# Fitting a nanobody to the helical face of a NifU family protein

The surface covered by this nanobody was a mostly helical patch on a NifU family protein from Bacteria candidate phyla, where small and hydrophobic side chains lay among charged ones. All structures were computed, and each substitution's effect was judged from how a prediction model rated the interface, so nothing was measured.

Target sequence: MATQAALDHALDELRPGFQADGFEIHVASIEAGDVVVVRIQHRPDACEECLIPDDMLTAMLETVMRRVAPEVAAVALEHETIDG

Starting nanobody: QVQLVESGGGLVQPGGSLRLSCAASGFTFSDADMNWYRQVPGQGLEWVTSIYDDGTIYYADSVKGRFTVSRDNPKSTVSLQMNSLKPEDTGVYYCMAFEPHPIIKFHWGQGTQVTVSS

Backbone model:
């Protein structure tokens, strides 16, 4: 399995698009069974309607992660509201 | 302007074969990674296979040895040959394109139904 830092670096190309819509993303942990936990932080000004449904979002993140680490079994999302 | 159109779905008996096709337009196909996902009604999407811009291919364990993905860059198509079909392969199959540069973009097709039933 790639390191948490390497998987987080794979999100670098996605991050600006999320930030433009008011979301911060990062890899929070790697769990048993090669599950990568991605945290999505919602700023107060986030465009909530811009965020696609979680099942589509996990599919997209899995695609990005598997490009770095083909052994990734799944992405799990954790949503968090943060103050701006 | 971007379109992904899946075709080739249908009803087939267990053990049968189908060939799905995804016709792409409106983006630089040769620079994109192409993916097949499937959805069981009322559940999330399950990854089936990916074929990257450099031709590297990966399959989900549940389909290895039975499914073959290919791409034709001059024709902007990706295909999925599905052999030895099982009832658990039933679902709506979606083509998805991932463009990594200059800005990451994802494009989804509308899906084609595959039903494997006696």
């Amino acid at each position: 399995m790639a390191t948490q830092a390497a998987l987080d670096h794979a999100l670098d190309e996605l991050r600006p698009g999320f930030q433009a819509d008011g979301f911060e993303i990062h890899v929070a942990s790697i769990e048993a069974g090669d599950v990568v936990v991605v945290r999505i932080q919602h700023r107060p000004d986030a465009c909530e309607e811009c965020l696609i449904p979680d099942d589509m979002l996990t599919a997209m993140l899995e695609t990005v992660m598997r490009r770095v680490a083909p052994e990734v079994a799944a992405v799990a999302l954790e949503h968090e509201t943060i103050d701006g | 302007q971007v379109q992904l159109v899946e075709s080739g779905g249908g009803l087939v008996q267990p053990g049968g074969s189908l060939r799905l096709s995804c016709a792409a337009s409106g983006f630089t196909f040769s620079d994109a990674d192409m993916n097949w996902y499937r959805q069981v009604p009322g559940q999330g999407l399950e990854w089936v296979t990916s074929i990257y811009d450099d031709g590297t291919i990966y399959y989900a364990d549940s389909v290895k040895g039975r499914f073959t993905v290919s791409r034709d860059n001059p024709k902007s198509t990706v295909s999925l040959q599905m052999n030895s079909l099982k009832p658990e392969d039933t679902g709506v199959y979606y083509c998805m394109a991932f463009e990594p540069h200059p800005i990451i973009k994802f494009h989804w097709g509308q899906g084609t139904q595959v039903t494997v039933s006696s």

Numbering is sequential along each chain and follows no antibody scheme. Initially, the binder's CDR3 lay across target E13, L14, M60, T63, V64 and R67. CDR1 and CDR2 covered the stretch from R66 to P70, while framework residues met M56, A59, T63 and R66. This design was the first lead.

## 1. Y52L and Y58V

In binder CDR2, Y52 hydrogen-bonded to the backbone of target R66 and leaned on R67, while Y58 rested on target P70. The mutant underperformed the current lead in silico and was dropped. It had no reliable pose, so the effects of removing each ring could not be traced.

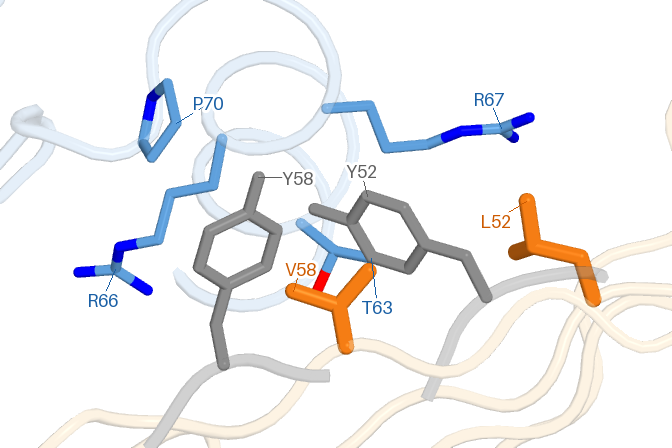
Y52L and Y58V are shown with target T63, R66, R67 and P70, with old side chains gray, new ones orange and target residues blue. Here and below, any dashes link polar atoms that lie close in one sampled model; the text counts only contacts that most of the models share.

## 2. I57A, Y58V and I104L

Binder I57 in CDR2 had no consistent partner, Y58 touched target P70, and I104 in CDR3 sat against target E13 and L14. This combination also underperformed in silico. The model could not place it with confidence, leaving the cause open.

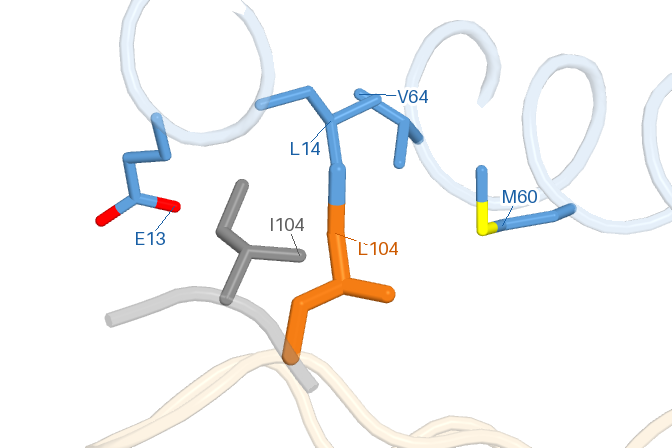
I104L is shown with target E13, L14, M60 and V64.

## 3. Y58V and I104L

These substitutions again altered the binder's contacts with target P70, E13 and L14, this time retaining binder I57. In silico, the current lead outperformed the pair. No dependable pose emerged, but I57A was evidently not required for a decline.

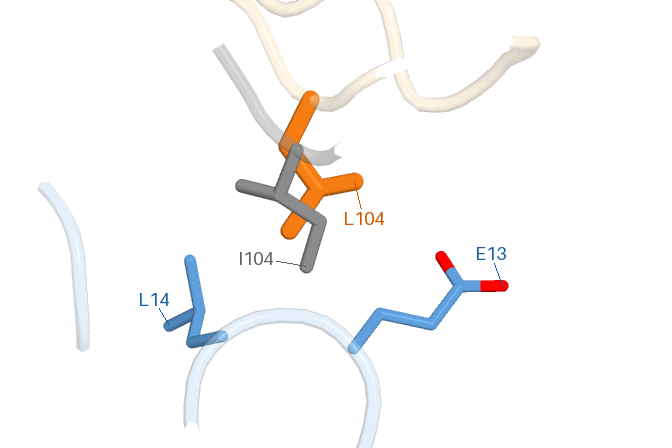
I104L appears beside target E13 and L14.

## 4. H101Y, I103P and I104L

Of these CDR3 residues, only I104 had steadily touched the target, at E13 and L14. The mutant outperformed the starting design in silico and became the current lead.

Binder Y101 now hydrogen-bonded to target R67, L104 kept the isoleucine's partners, and P103 made no lasting contact. Binder P102 also reached target E13, and F106 reached V64. The tyrosine may have anchored the loop while the proline stiffened it, though no substitution was tested alone.

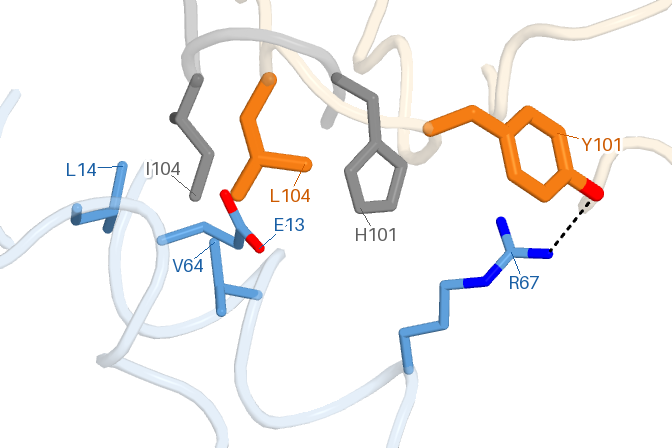
I104L and H101Y are drawn with target E13, L14, V64 and R67.

## 5. Y58V

Here the only substitution was at binder Y58, whose ring lay against P70 in a target loop. The mutant underperformed in silico, so tyrosine stayed. Valine still touched P70, and the contacts alone did not explain the decline. Perhaps the smaller side chain fitted these surroundings less well.

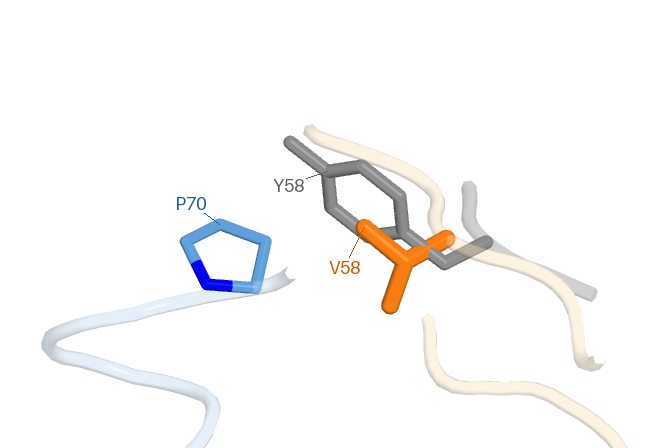
Y58V is shown next to target P70.

## 6. D33E, N35R and F106L

In CDR1, D33 formed a salt bridge with target R67 and N35 grazed T63, while F106 in CDR3 covered target M60 and V64. The mutant underperformed badly in silico and gave no trustworthy pose. Crowding by arginine and loss of aromatic packing were both plausible causes.

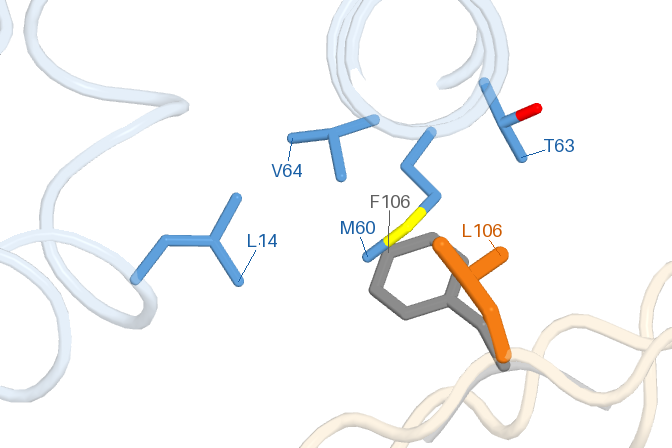
F106L is overlaid on the earlier design's pose, with target L14, M60, T63 and V64.

## 7. D33G and D53E

Binder D33 and, in CDR2, D53 both formed salt bridges with target R67. The mutant roughly matched the current lead in silico and was not adopted.

G33 hardly reached R67, but E53 kept its salt bridge and binder F98 gained contact with the arginine. The remaining carboxylate and the added packing may have made up for the lost charge.

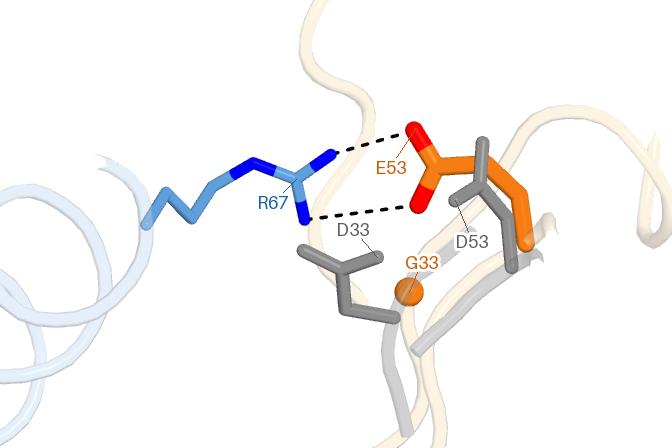
D53E and D33G are drawn with target R67.

## 8. N35G, D53G and Y58T

Binder N35 had brushed target T63, D53 had paired with R67, and Y58 had covered P70. In silico, the mutant underperformed by a wide margin. Without a reliable pose, lost charge, reduced packing and the flexibility of glycine all remained possible explanations.

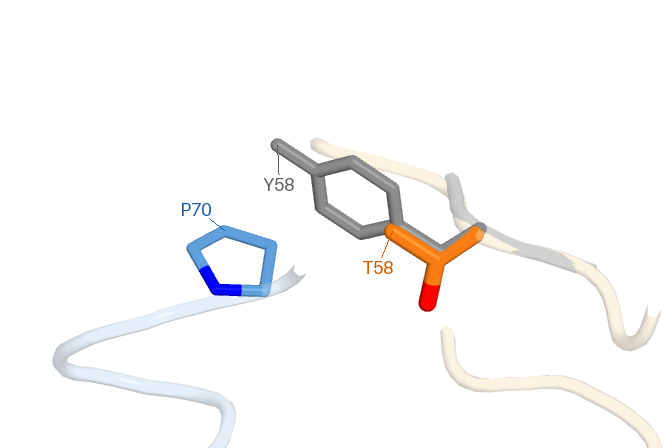
Y58T is superimposed on the earlier design's pose beside target P70.

## 9. Y52L and M96Y

Binder Y52 engaged the target's R66 backbone and R67, while M96 in CDR3 touched target T63. Together the substitutions outperformed the current lead in silico, and both were carried forward.

L52 had no steady contact, whereas Y96 spread over target A59, M60 and T63. Binder Y37 exchanged its hydrogen bond to target T63 for one to E62, F106 gained L14, and W108 lost M56. Broader coverage of the helix may have outweighed the losses, although neither substitution was isolated.

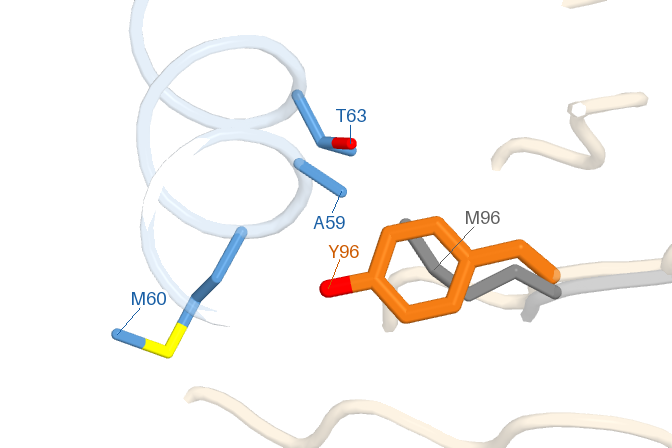
M96Y is shown with target A59, M60 and T63.

## 10. L52Y, Y96M and L104A

Binder L52 lacked a steady partner, Y96 spanned target A59, M60 and T63, and L104 met E13 and L14. This mutant heavily underperformed the current lead in silico.

Y52 recovered its old contacts, and binder L45 and W108 met target M56. However, M96 and A104 only skimmed the target, and the binder's Y101 and P102 lost R67 and E13, respectively. Thinner CDR3 packing probably cost more than the regained contacts supplied.

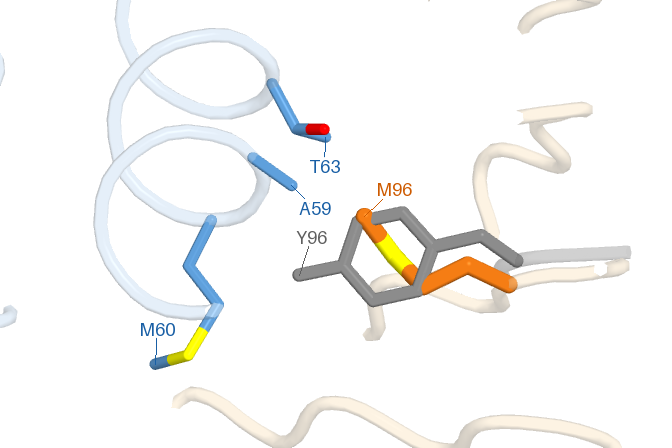
Y96M appears with target A59, M60 and T63.

## 11. D53N and P100V

Both binder residues addressed target R67, D53 through a salt bridge and P100, in CDR3, through packing. The current lead far outperformed this mutant in silico.

V100 still lay against R67, but neutral N53 scarcely touched it. Binder Y101 lost its hydrogen bond to R67, P102 left E13, and Y96 traded T63 packing for a bond to the M60 backbone. Lost charge, a loop loosened without proline, or both could have been responsible.

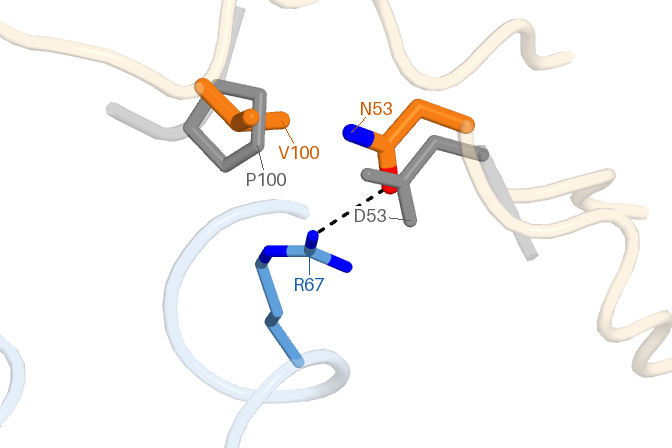
P100V and D53N are shown with target R67.

## 12. Y96K and F98V

These CDR3 rings covered a target helix, Y96 at A59, M60 and T63, and F98 at T63 and V64. The mutant underperformed sharply in silico and could not be placed reliably. A charged lysine and a short valine presumably suited this largely nonpolar patch poorly.

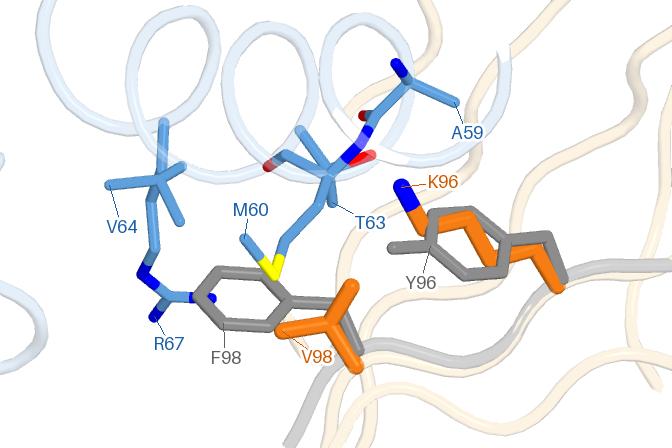
Y96K and F98V are laid onto the earlier design's pose, with target A59, M60, T63, V64 and R67.

## 13. Y58V

Binder Y58 still rested on target P70, now in a lead carrying L52 and Y96. The mutant greatly outperformed the current lead in silico and replaced it.

V58 kept the P70 contact, and binder T56 joined it there. Target T63 gained a hydrogen bond from binder N35 and packing from F106, while binder Y37 lost its bond to the A59 backbone. The same substitution had underperformed in mutant 5, so its value depended on Y52L, M96Y or both. With those present, a smaller side chain may have let the binder settle differently.

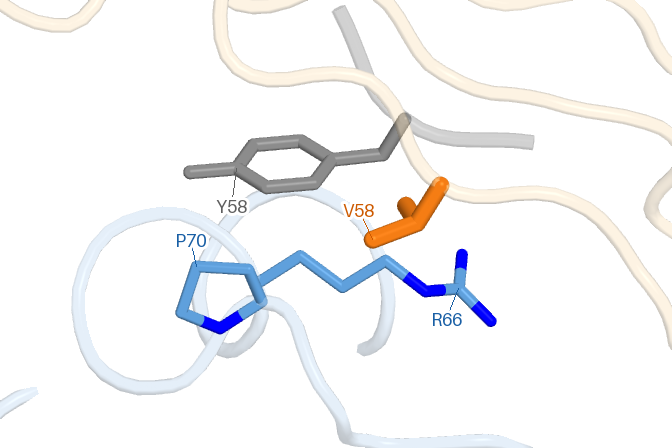
Y58V is drawn with target R66 and P70.

## 14. N35D, Y96F and F98I

Binder N35 hydrogen-bonded to target T63, Y96 covered A59, M60 and T63, and F98 covered T63 and V64. In silico the mutant underperformed severely, with no dependable pose. A partly buried charge at 35 or altered CDR3 packing might have been the cause.

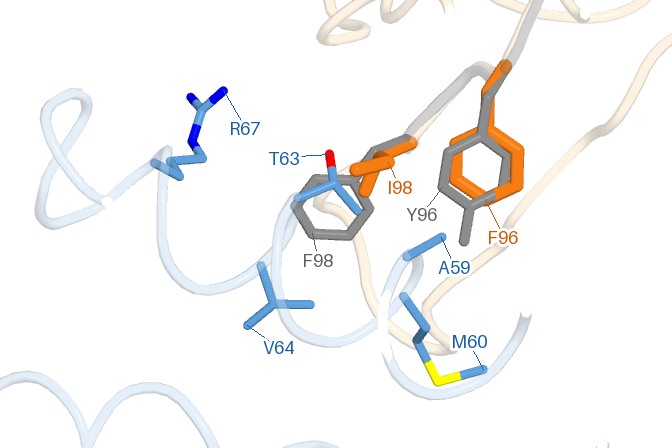
Y96F and F98I are overlaid on the earlier design's pose, with target A59, M60, T63, V64 and R67.

## 15. Y96G

This substitution removed the binder side chain lying over target A59, M60 and T63. The mutant strongly underperformed the current lead in silico.

G96 made no stable contact, and the pose shifted. Binder N35 and Y37 switched hydrogen-bond partners to target R67 and T63, respectively, and W47 lost R66. As a lone substitution, it gave good reason to infer that the ring helped seat the binder.

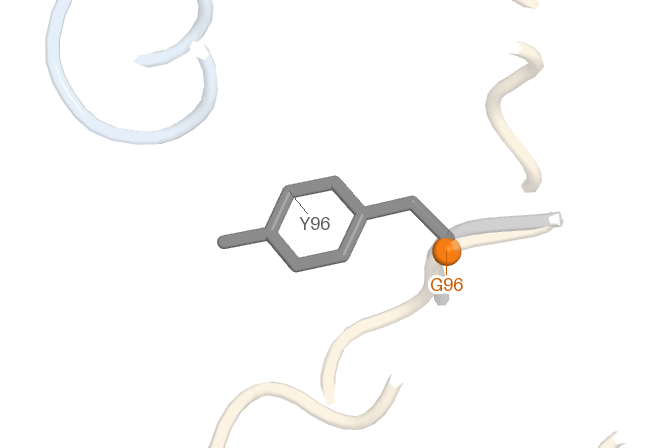
Y96G is shown with the old binder laid onto the new pose and no target residue near enough to draw.

## 16. L52N

In the current lead, binder L52 lightly touched target R66 and P70. Asparagine underperformed it in silico, so leucine was kept.

N52 grazed target R66 and R67. Binder T56 lost P70, although Y37 regained its bond to the A59 backbone and F98 reached R67. Leucine may have helped position CDR2 despite making little contact itself.

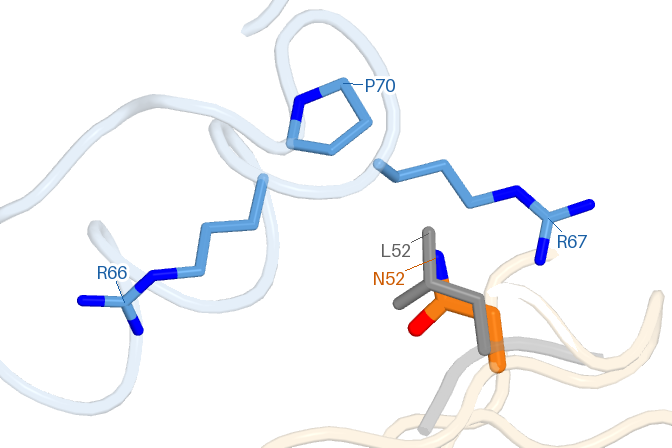
L52N appears with target R66, R67 and P70.

## What the predictions favored

The best design was mutant 13, which far outperformed the start in silico and had a confidently predicted interface. It carried Y52L, Y58V, M96Y, H101Y, I103P and I104L.

Final nanobody: QVQLVESGGGLVQPGGSLRLSCAASGFTFSDADMNWYRQVPGQGLEWVTSILDDGTIVYADSVKGRFTVSRDNPKSTVSLQMNSLKPEDTGVYYCYAFEPYPPLKFHWGQGTQVTVSS

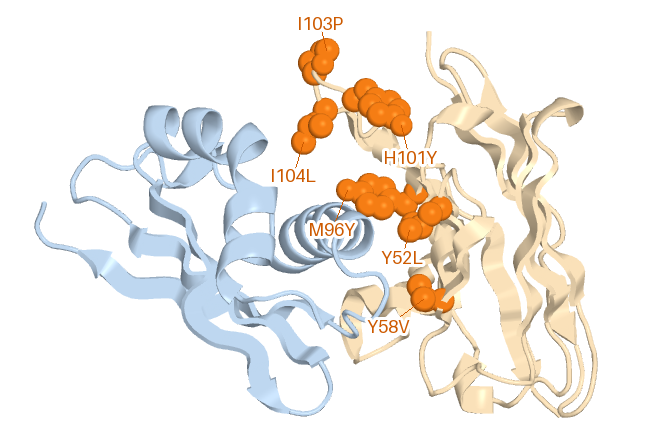
The final complex is shown with the target pale blue, the binder pale orange and side chains that differ from the start as orange spheres.

The predictions favored aromatic cover for target A59, M60, T63 and V64, supplied by binder Y96, F98 and F106, with a sizeable aliphatic residue at 104 against target E13 and L14. Around target R67, they favored acidic partners, here binder D33 and D53, alongside P100 and Y101. Binder N35 and Y37 added hydrogen bonds to target T63 and E62. At target P70, valine was preferred at binder position 58 only once L52 and Y96 were present.

The clearest things to avoid were stripping the ring from binder position 96 and placing asparagine at 52. Combinations that shrank the CDR3 hydrophobic residues, put a charge at 35 or 96, or removed the acid at 53 were also disfavored, though their individual effects remained unresolved.